# Fitting an antibody to an acidic surface on a Clp protease N-terminal domain

A surface rich in aspartate and glutamate is comfortable in water. To cover it, a binder must replace that water with charged or polar partners while also fitting the nonpolar side chains in between. This is the problem posed by a mostly helical site on our target, a Clp protease N-terminal domain-containing protein from Gammaproteobacteria. All structures and binding effects here are computed predictions, not measurements.

The target sequence: MLRRLNPYCARAMEGAASLCQTRAHAEILPEHWLLKLLEQGEGDLTVLARRYEWDMDAIWQDLLNFLEKLPRSVRSRPQLSDSTQTLMQDAWLRASLAGEEQIRSIHLLMALVDRQSLVRCDGLWPLLTLGVS

The starting antibody Fv: VH: DVQLQESGPSLVKPSQTLSLTCSVTGDSVSRGGWSWIRKFPGNRLEYMGYVRRKDRTQYNPSLKSRISITRDTSKNQYYLDLNSVTTEDTATYYCANHKGSYWGQGTLVTVSA VL: DIVLTQSPATLSVTPGNSVSLSCRASQSVEFFLHWYQQKSHESPRLLIKYADELVSGIPSRFRGRGRGTRFRLSINSVETEDFGMYFCQQRRFAPRTFGGGTKLEIK

Predicted starting complex, target first:
Amino acid sequence: MLRRLNPYCARAMEGAASLCQTRAHAEILPEHWLLKLLEQGEGDLTVLARRYEWDMDAIWQDLLNFLEKLPRSVRSRPQLSDSTQTLMQDAWLRASLAGEEQIRSIHLLMALVDRQSLVRCDGLWPLLTLGVS
Amino acid sequence: DVQLQESGPSLVKPSQTLSLTCSVTGDSVSRGGWSWIRKFPGNRLEYMGYVRRKDRTQYNPSLKSRISITRDTSKNQYYLDLNSVTTEDTATYYCANHKGSYWGQGTLVTVSA
Amino acid sequence: DIVLTQSPATLSVTPGNSVSLSCRASQSVEFFLHWYQQKSHESPRLLIKYADELVSGIPSRFRGRGRGTRFRLSINSVETEDFGMYFCQQRRFAPRTFGGGTKLEIK
Repeated sequence: MLRRLNPYCARAMEGAASLCQTRAHAEILPEHWLLKLLEQGEGDLTVLARRYEWDMDAIWQDLLNFLEKLPRSVRSRPQLSDSTQTLMQDAWLRASLAGEEQIRSIHLLMALVDRQSLVRCDGLWPLLTLGVS
Repeated sequence: DVQLQESGPSLVKPSQTLSLTCSVTGDSVSRGGWSWIRKFPGNRLEYMGYVRRKDRTQYNPSLKSRISITRDTSKNQYYLDLNSVTTEDTATYYCANHKGSYWGQGTLVTVSA
Repeated sequence: DIVLTQSPATLSVTPGNSVSLSCRASQSVEFFLHWYQQKSHESPRLLIKYADELVSGIPSRFRGRGRGTRFRLSINSVETEDFGMYFCQQRRFAPRTFGGGTKLEIK
């Protein structure tokens, strides 16, 4: 499944794993991945943020605040959370049905819009629900 | 066409509370985020804080025990309250949207006995 | 707090020449950096969002670039209306902080 990510999404996932290692978080959550996608400042998510005039630094601050509150007691190699795995599977289904061979950040966003329970950071949803239709 | 306008006293005595109002037209204070920024003599800008939907606030830690930013959606206004002012709080106060794309004209507040 | 160091403090220029203003962050702010202009007796005006995005209505002679800790604002062929203060602002970490400013003045 990770091999299906385009370079942009794959680089963000590597950053998310590194962040989890540094912060001693046990699982790579969708919120870690989203933070790294926004941090990169390129790709479909950035284009959509500009087009719909999302308040990107409000989203950024909410993600940072959420991640800061996570438990920090685990020092093991981080694993993908169930939510992150489901997000990847849903995004792959969307890419596949659109005839694409790689998961792009638009596929991740649409999968989140369709299954909002995959994220726990409650500051995201008003902004994401105003996104692409 | 979004416009912001500060109003409030231009002179405040030490130890009192500085209270300012920002009136917003062309947008609703119920959406987005709304900030206060001040400029000290000598051109130093300080971000004071903001309020946004669900009345979430974030304040500059240098002001945390003294500052309150609130809003009134029925009047389409938001407010700054800064308690226990000293002469070091003398500055031009600006309201601005969180994105920084719209600013009020600024109001000079002098703290003097 | 993230410290933004702007240089030079004052920059004298003849209209028609080009200038470049510097902003350096004490730690990486990625691209979360805005540029503002403030003329005498006016409010700050947002010029550049997120390091390099020109705001609608701002003349194309303004250009931002940079990422991480080093940023520049360029003004090609300075016009008389461009004189004033220029501030960078980081938005990656709370509290948001401003640089000390660069005064652009007529030579």

Binder residues carry H: for the heavy chain or L: for the light chain, and target residues have no prefix. Numbering is sequential along each chain. Each mutant is compared with the parent, the best design so far.

## The CDR3 loops of both chains

Q: L:R92 forms a salt bridge with E39, lies against W60, and hydrogen bonds through its backbone to W60 and Q61. What happens with R to N at position L:92?

A: Predicted binding is weaker, so the parent stays. The mutant cannot be placed reliably on the target, leaving its contacts unknown. A short, neutral amide probably cannot replace the reach and charge of arginine.

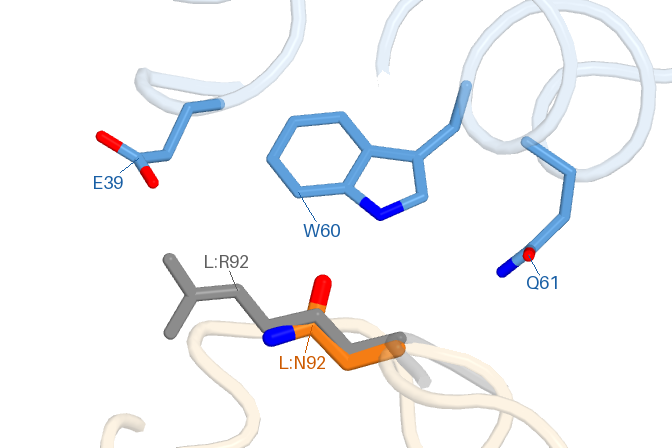
R to N at L:92, laid onto the parent's pose, with the old side chain gray, the new one orange, and target residues E39, W60 and Q61 blue. Here and below, any dashes link polar atoms that lie close in one sampled model; the text follows the consensus of the predictions, so the two can differ.

Q: H:H98 only grazes D55, D57 and A58. What do you expect from H to N at position H:98?

A: Predicted binding is about the same, and histidine stays. The asparagine hydrogen bonds to D55, and L:Y50 gains a bond to the M56 backbone. These bonds may only repay the ones given up to water.

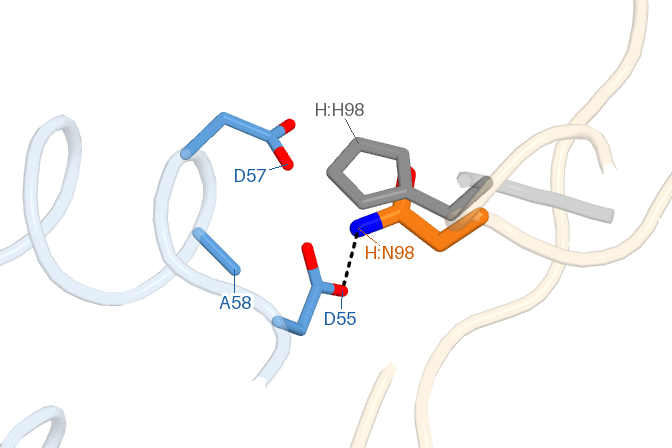
H to N at H:98, beside D55, D57 and A58.

Q: L:A94, in CDR-L3, makes glancing contact with Q61. How does A to P at position L:94 fare?

A: Predicted binding is stronger, and this mutant becomes the parent. Proline merely brushes Q61 and the target's L64, while L:R91 loses its packing against D57, so contacts do not explain the gain. The ring may stiffen the loop in a useful shape.

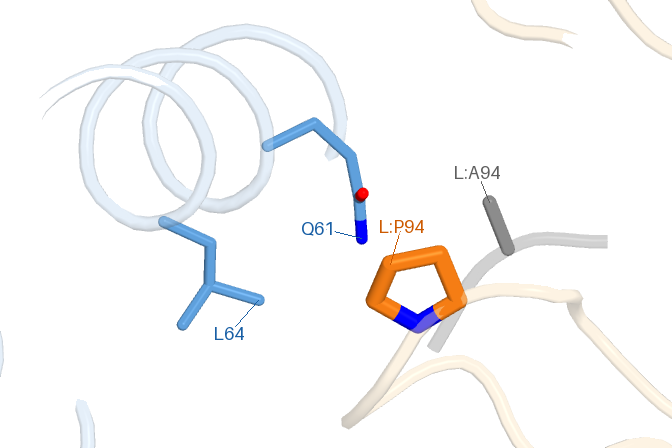
A to P at L:94, with target residues Q61 and L64.

Q: In the same loop, L:R91 forms a salt bridge with D57. What follows from R to W at position L:91?

A: The swap weakens predicted binding and is dropped. No dependable pose emerges. In this parent, removing a partner of D57 may be costly, or the bulky indole may not fit.

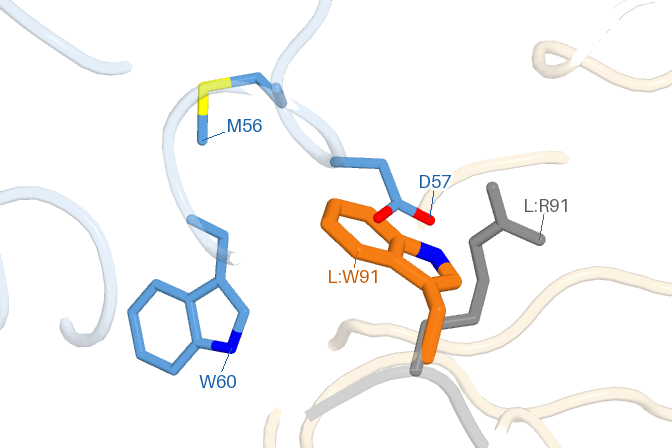
R to W at L:91, near M56, D57 and W60.

## The heavy-chain loops

Q: H:Q58, in CDR-H2, hydrogen bonds to Q61. Which way does Q to L at position H:58 take us?

A: Toward stronger predicted binding, and the swap is carried forward. Leucine packs against Q61 in place of the hydrogen bond. Glutamine has a nonpolar stem beneath its amide, and covering it may be worth more than a bond that water could equally supply.

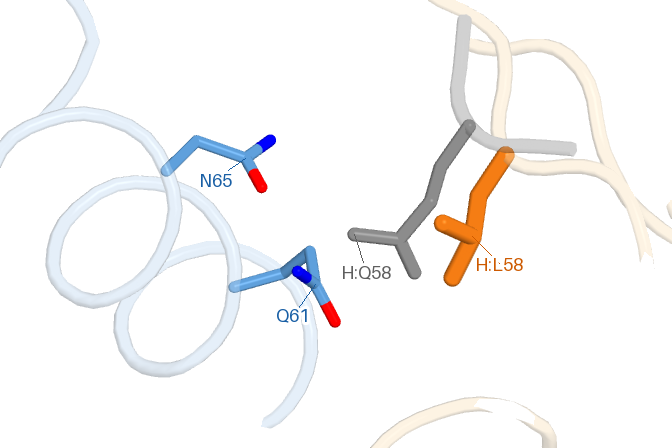
Q to L at H:58, with Q61 and N65.

Q: H:R53 has no consistent contact with the target in this parent. What about R to Y at position H:53?

A: Predicted binding hardly moves, so arginine remains. The tyrosine rests on W125, and new packing joins H:R52 to A58, L:F31 to Q40 and L:P94 to Q61, while L:E53 loses its packing on R50. The added contacts do not explain the flat result.

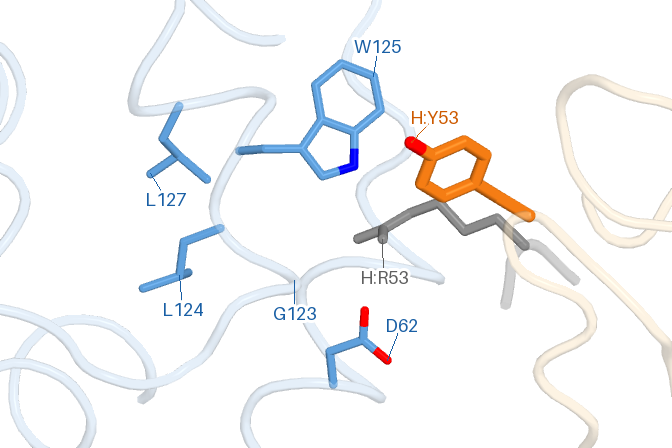
R to Y at H:53, with target residues including D62, G123 and W125.

Q: H:K99, in CDR-H3, lies against D55. What does K to N at position H:99 do?

A: Predicted binding is far weaker, and lysine stays. Asparagine finds no lasting contact. H:H98 also loses its packing on D57 and L:F32 on E39, although L:F31 gains M56. Lysine's length and positive charge probably suit this acidic stretch and help seat the neighboring residues.

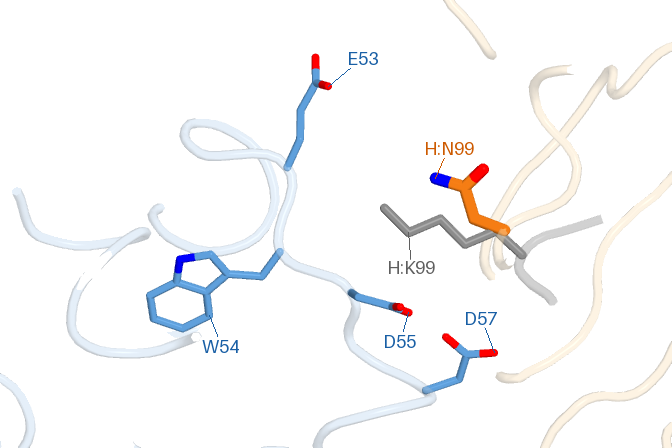
K to N at H:99, with E53, W54, D55 and D57.

Q: H:R56 forms salt bridges with D62 and D122. How does the design respond to R to Y at position H:56?

A: With much weaker predicted binding, so the parent is kept. The model settles on no trustworthy pose. Arginine's broad, charged tip can serve neighboring carboxylates together, and a neutral phenol probably leaves them poorly compensated.

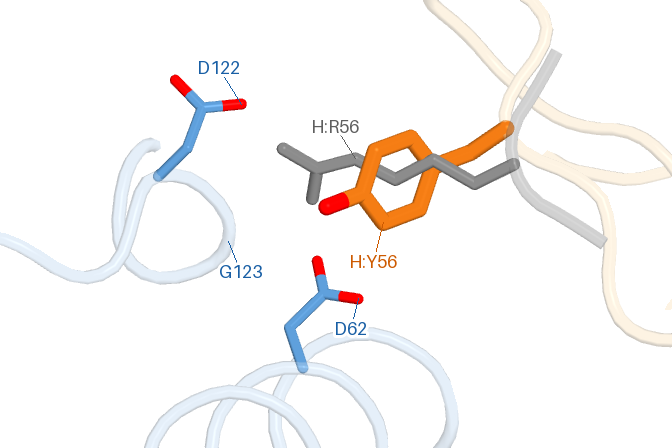
R to Y at H:56, beside D62, D122 and G123.

## The flanks around R50 and D122

Q: L:F32, in CDR-L1, packs against E39 and W60. What comes of adding a hydroxyl, with F to Y at position L:32?

A: Predicted binding is far stronger, giving us a new parent. The binder shifts on the target, and the tyrosine lies against M56. L:E30 leaves the like-charged E39 to pack on G41 and hydrogen bond to the E42 backbone. H:R52 gains packing on A58, while H:H98 loses it on D57 and H:K99 on D55. The benefit plausibly comes from this whole rearrangement, since no hydrogen bond from the hydroxyl to the target appears.

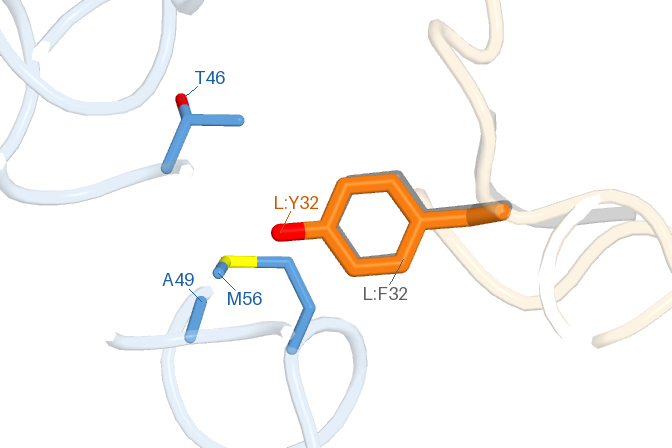
F to Y at L:32, with the old binder laid onto the new pose beside T46, A49 and M56.

Q: L:D52, in CDR-L2, forms a salt bridge with R50. What is your guess for D to Y at position L:52?

A: This mutant has weaker predicted binding and is set aside. Tyrosine both hydrogen bonds to R50 and packs against it, but the salt bridge goes, as does the bond from the L:Y50 backbone to R50. This basic spot seems to prefer an opposite charge.

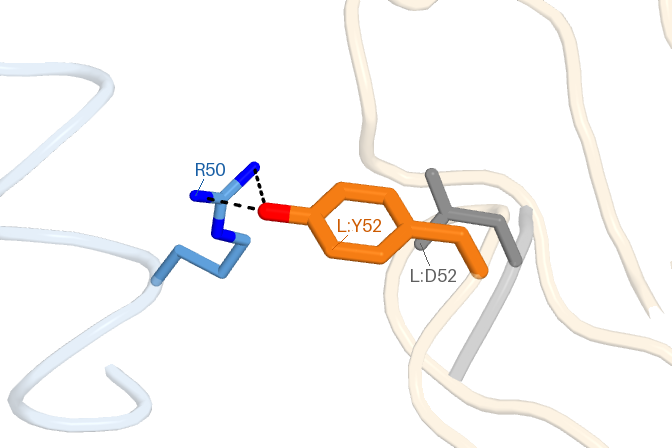
D to Y at L:52, beside R50.

Q: Over in CDR-H2, H:K54 pairs its charge with D122. What happens with K to Y at position H:54?

A: Predicted binding is essentially unchanged, and the parent stands. Tyrosine makes no stable contact, and H:R53 also loses its salt bridge to D122. Perhaps both bridges are dispensable because H:R56 still serves that aspartate.

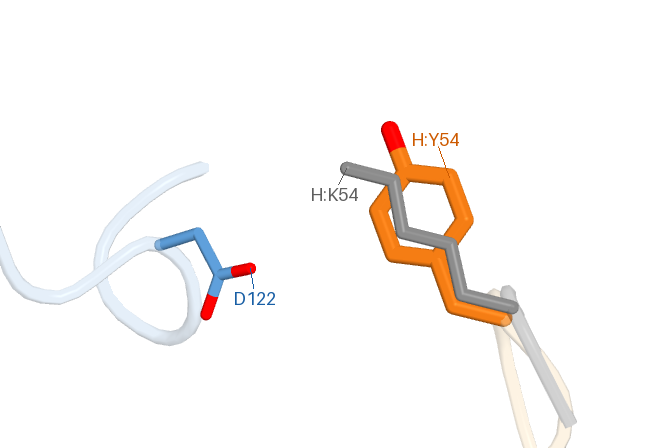
K to Y at H:54, with D122.

Q: L:F31 rests against T46 and R50. What does a hydroxyl do here, with F to Y at position L:31?

A: It leaves predicted binding about level, and phenylalanine stays. The ring keeps T46 but loses R50, while L:Y32 gains packing on A49. These changes may simply cancel.

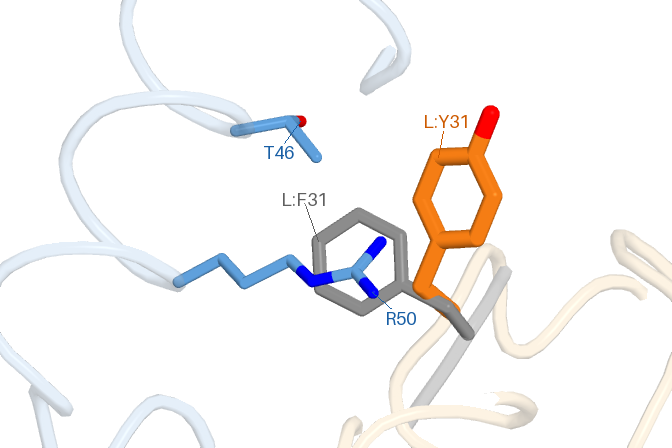
F to Y at L:31, with T46 and R50.

Q: L:E30 packs on G41 and hydrogen bonds to T46 and the E42 backbone, but sits near the negative charge of E42. How does E to L at position L:30 turn out?

A: There is little change in predicted binding, so the swap is not kept. Leucine retains only the G41 packing. L:R67 gains a bond to the G41 backbone, L:R92 loses one to the backbone of target L38, and L:E53 comes near the target's E53. Relief from one repulsion probably trades against lost bonds and a new repulsion.

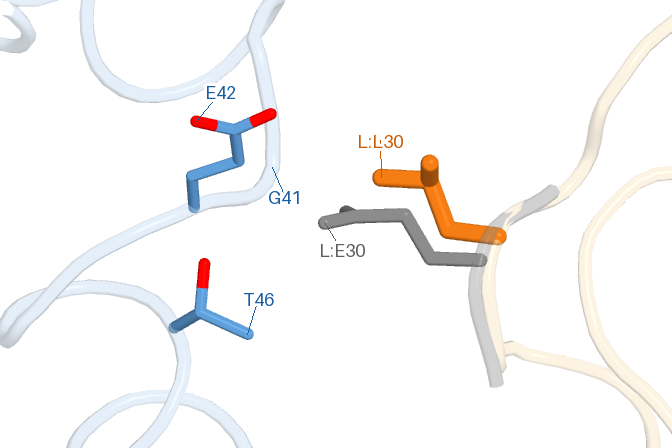
E to L at L:30, near G41, E42 and T46.

## Around D55 and D57

Q: In the current parent, H:H98 packs against D55. What would you predict for H to R at position H:98?

A: Predicted binding holds steady, and histidine remains. Arginine keeps the packing and adds a salt bridge to D55, while L:R92 gains a backbone-to-backbone bond with D57. As with asparagine here, the cost of shedding water may offset the new polar contact.

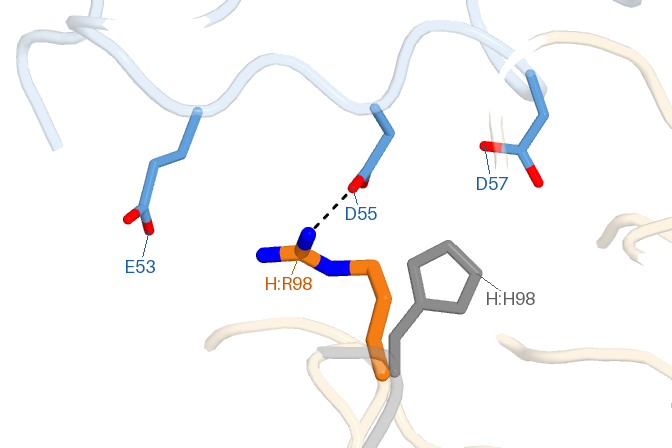
H to R at H:98, with E53, D55 and D57.

Q: Since the pose shifted, L:R91 only skims M56 and D57. What follows from R to G at position L:91?

A: Predicted binding is much the same, and the parent is retained. Glycine just brushes M56. H:Y50 gains packing on D55 and hydrogen bonds to D55 and the A58 backbone. That may balance the loss of the H:R53 bridge to D122 and of the bonds from L:Y50 to R50 and L:R92 to target L38.

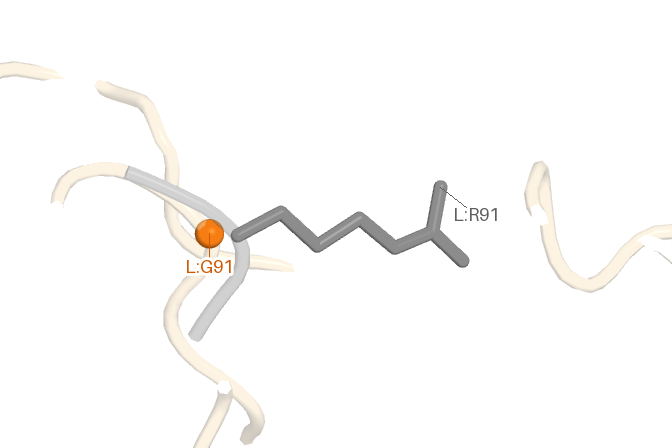
R to G at L:91, with no target residue near enough to draw.

Q: Starting from that same light contact with M56 and D57, what about R to Y at position L:91?

A: Again predicted binding is about equal, and arginine stays. Tyrosine grazes both residues, and H:Y50 gains the same contacts as in the glycine mutant. The H:R53 bridge, the L:R92 bond to target L38 and the L:E53 packing on R50 are lost. The position seems tolerant in this pose, whereas tryptophan was tried when it still held a salt bridge.

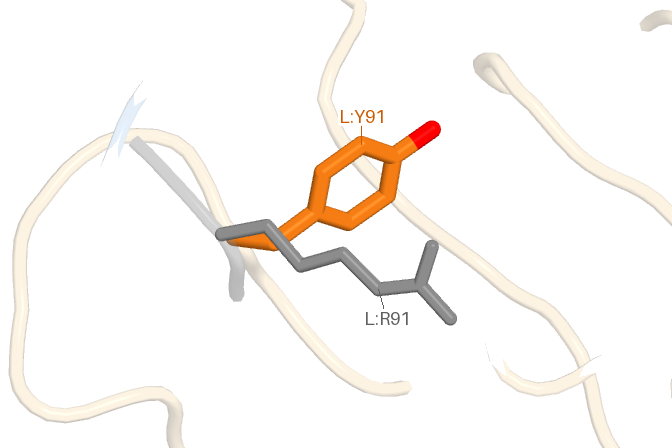
R to Y at L:91, with no target residue within drawing range.

## The interface as a whole

The best design carries A to P at L:94, Q to L at H:58 and F to Y at L:32. Its predicted binding is far stronger than the starting design's, and its interface is modelled with confidence.

Its sequence: VH: DVQLQESGPSLVKPSQTLSLTCSVTGDSVSRGGWSWIRKFPGNRLEYMGYVRRKDRTLYNPSLKSRISITRDTSKNQYYLDLNSVTTEDTATYYCANHKGSYWGQGTLVTVSA VL: DIVLTQSPATLSVTPGNSVSLSCRASQSVEFYLHWYQQKSHESPRLLIKYADELVSGIPSRFRGRGRGTRFRLSINSVETEDFGMYFCQQRRFPPRTFGGGTKLEIK

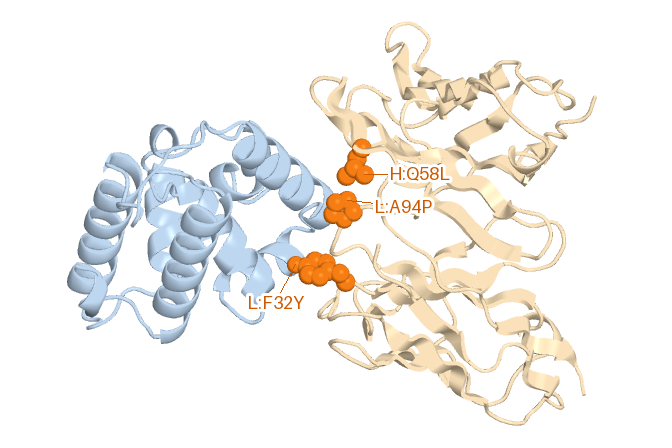
The final complex, with the target pale blue, the binder pale orange, and side chains that differ from the start as orange spheres.

So what does this target want? The predictions favor long, positive side chains at particular places: H:R56 between D62 and D122, H:K99 by E53 and D55, and L:R92 by E39. The latter two end up bonding to target backbone, so reach may matter alongside charge. H:R52, L:K49, L:R67 and L:R96 add salt bridges whose worth is untested. At R50 the preference reverses, with the acidic L:D52 and L:E53 as partners.

Between the charges, the predictions favor tyrosine at L:32 against M56, leucine at H:58 against Q61, and proline at L:94, which in the final pose lies against D57, W60 and Q61.

They argue against shortening H:K99 or L:R92 to asparagine, and against trading the charge of H:R56 or L:D52 for tyrosine. Extra polar contacts at H:98 and aromatic rings at H:53 or H:54 bring no predicted gain. L:91 appears to accept change once its salt bridge is gone, so judge each position in the pose it currently occupies.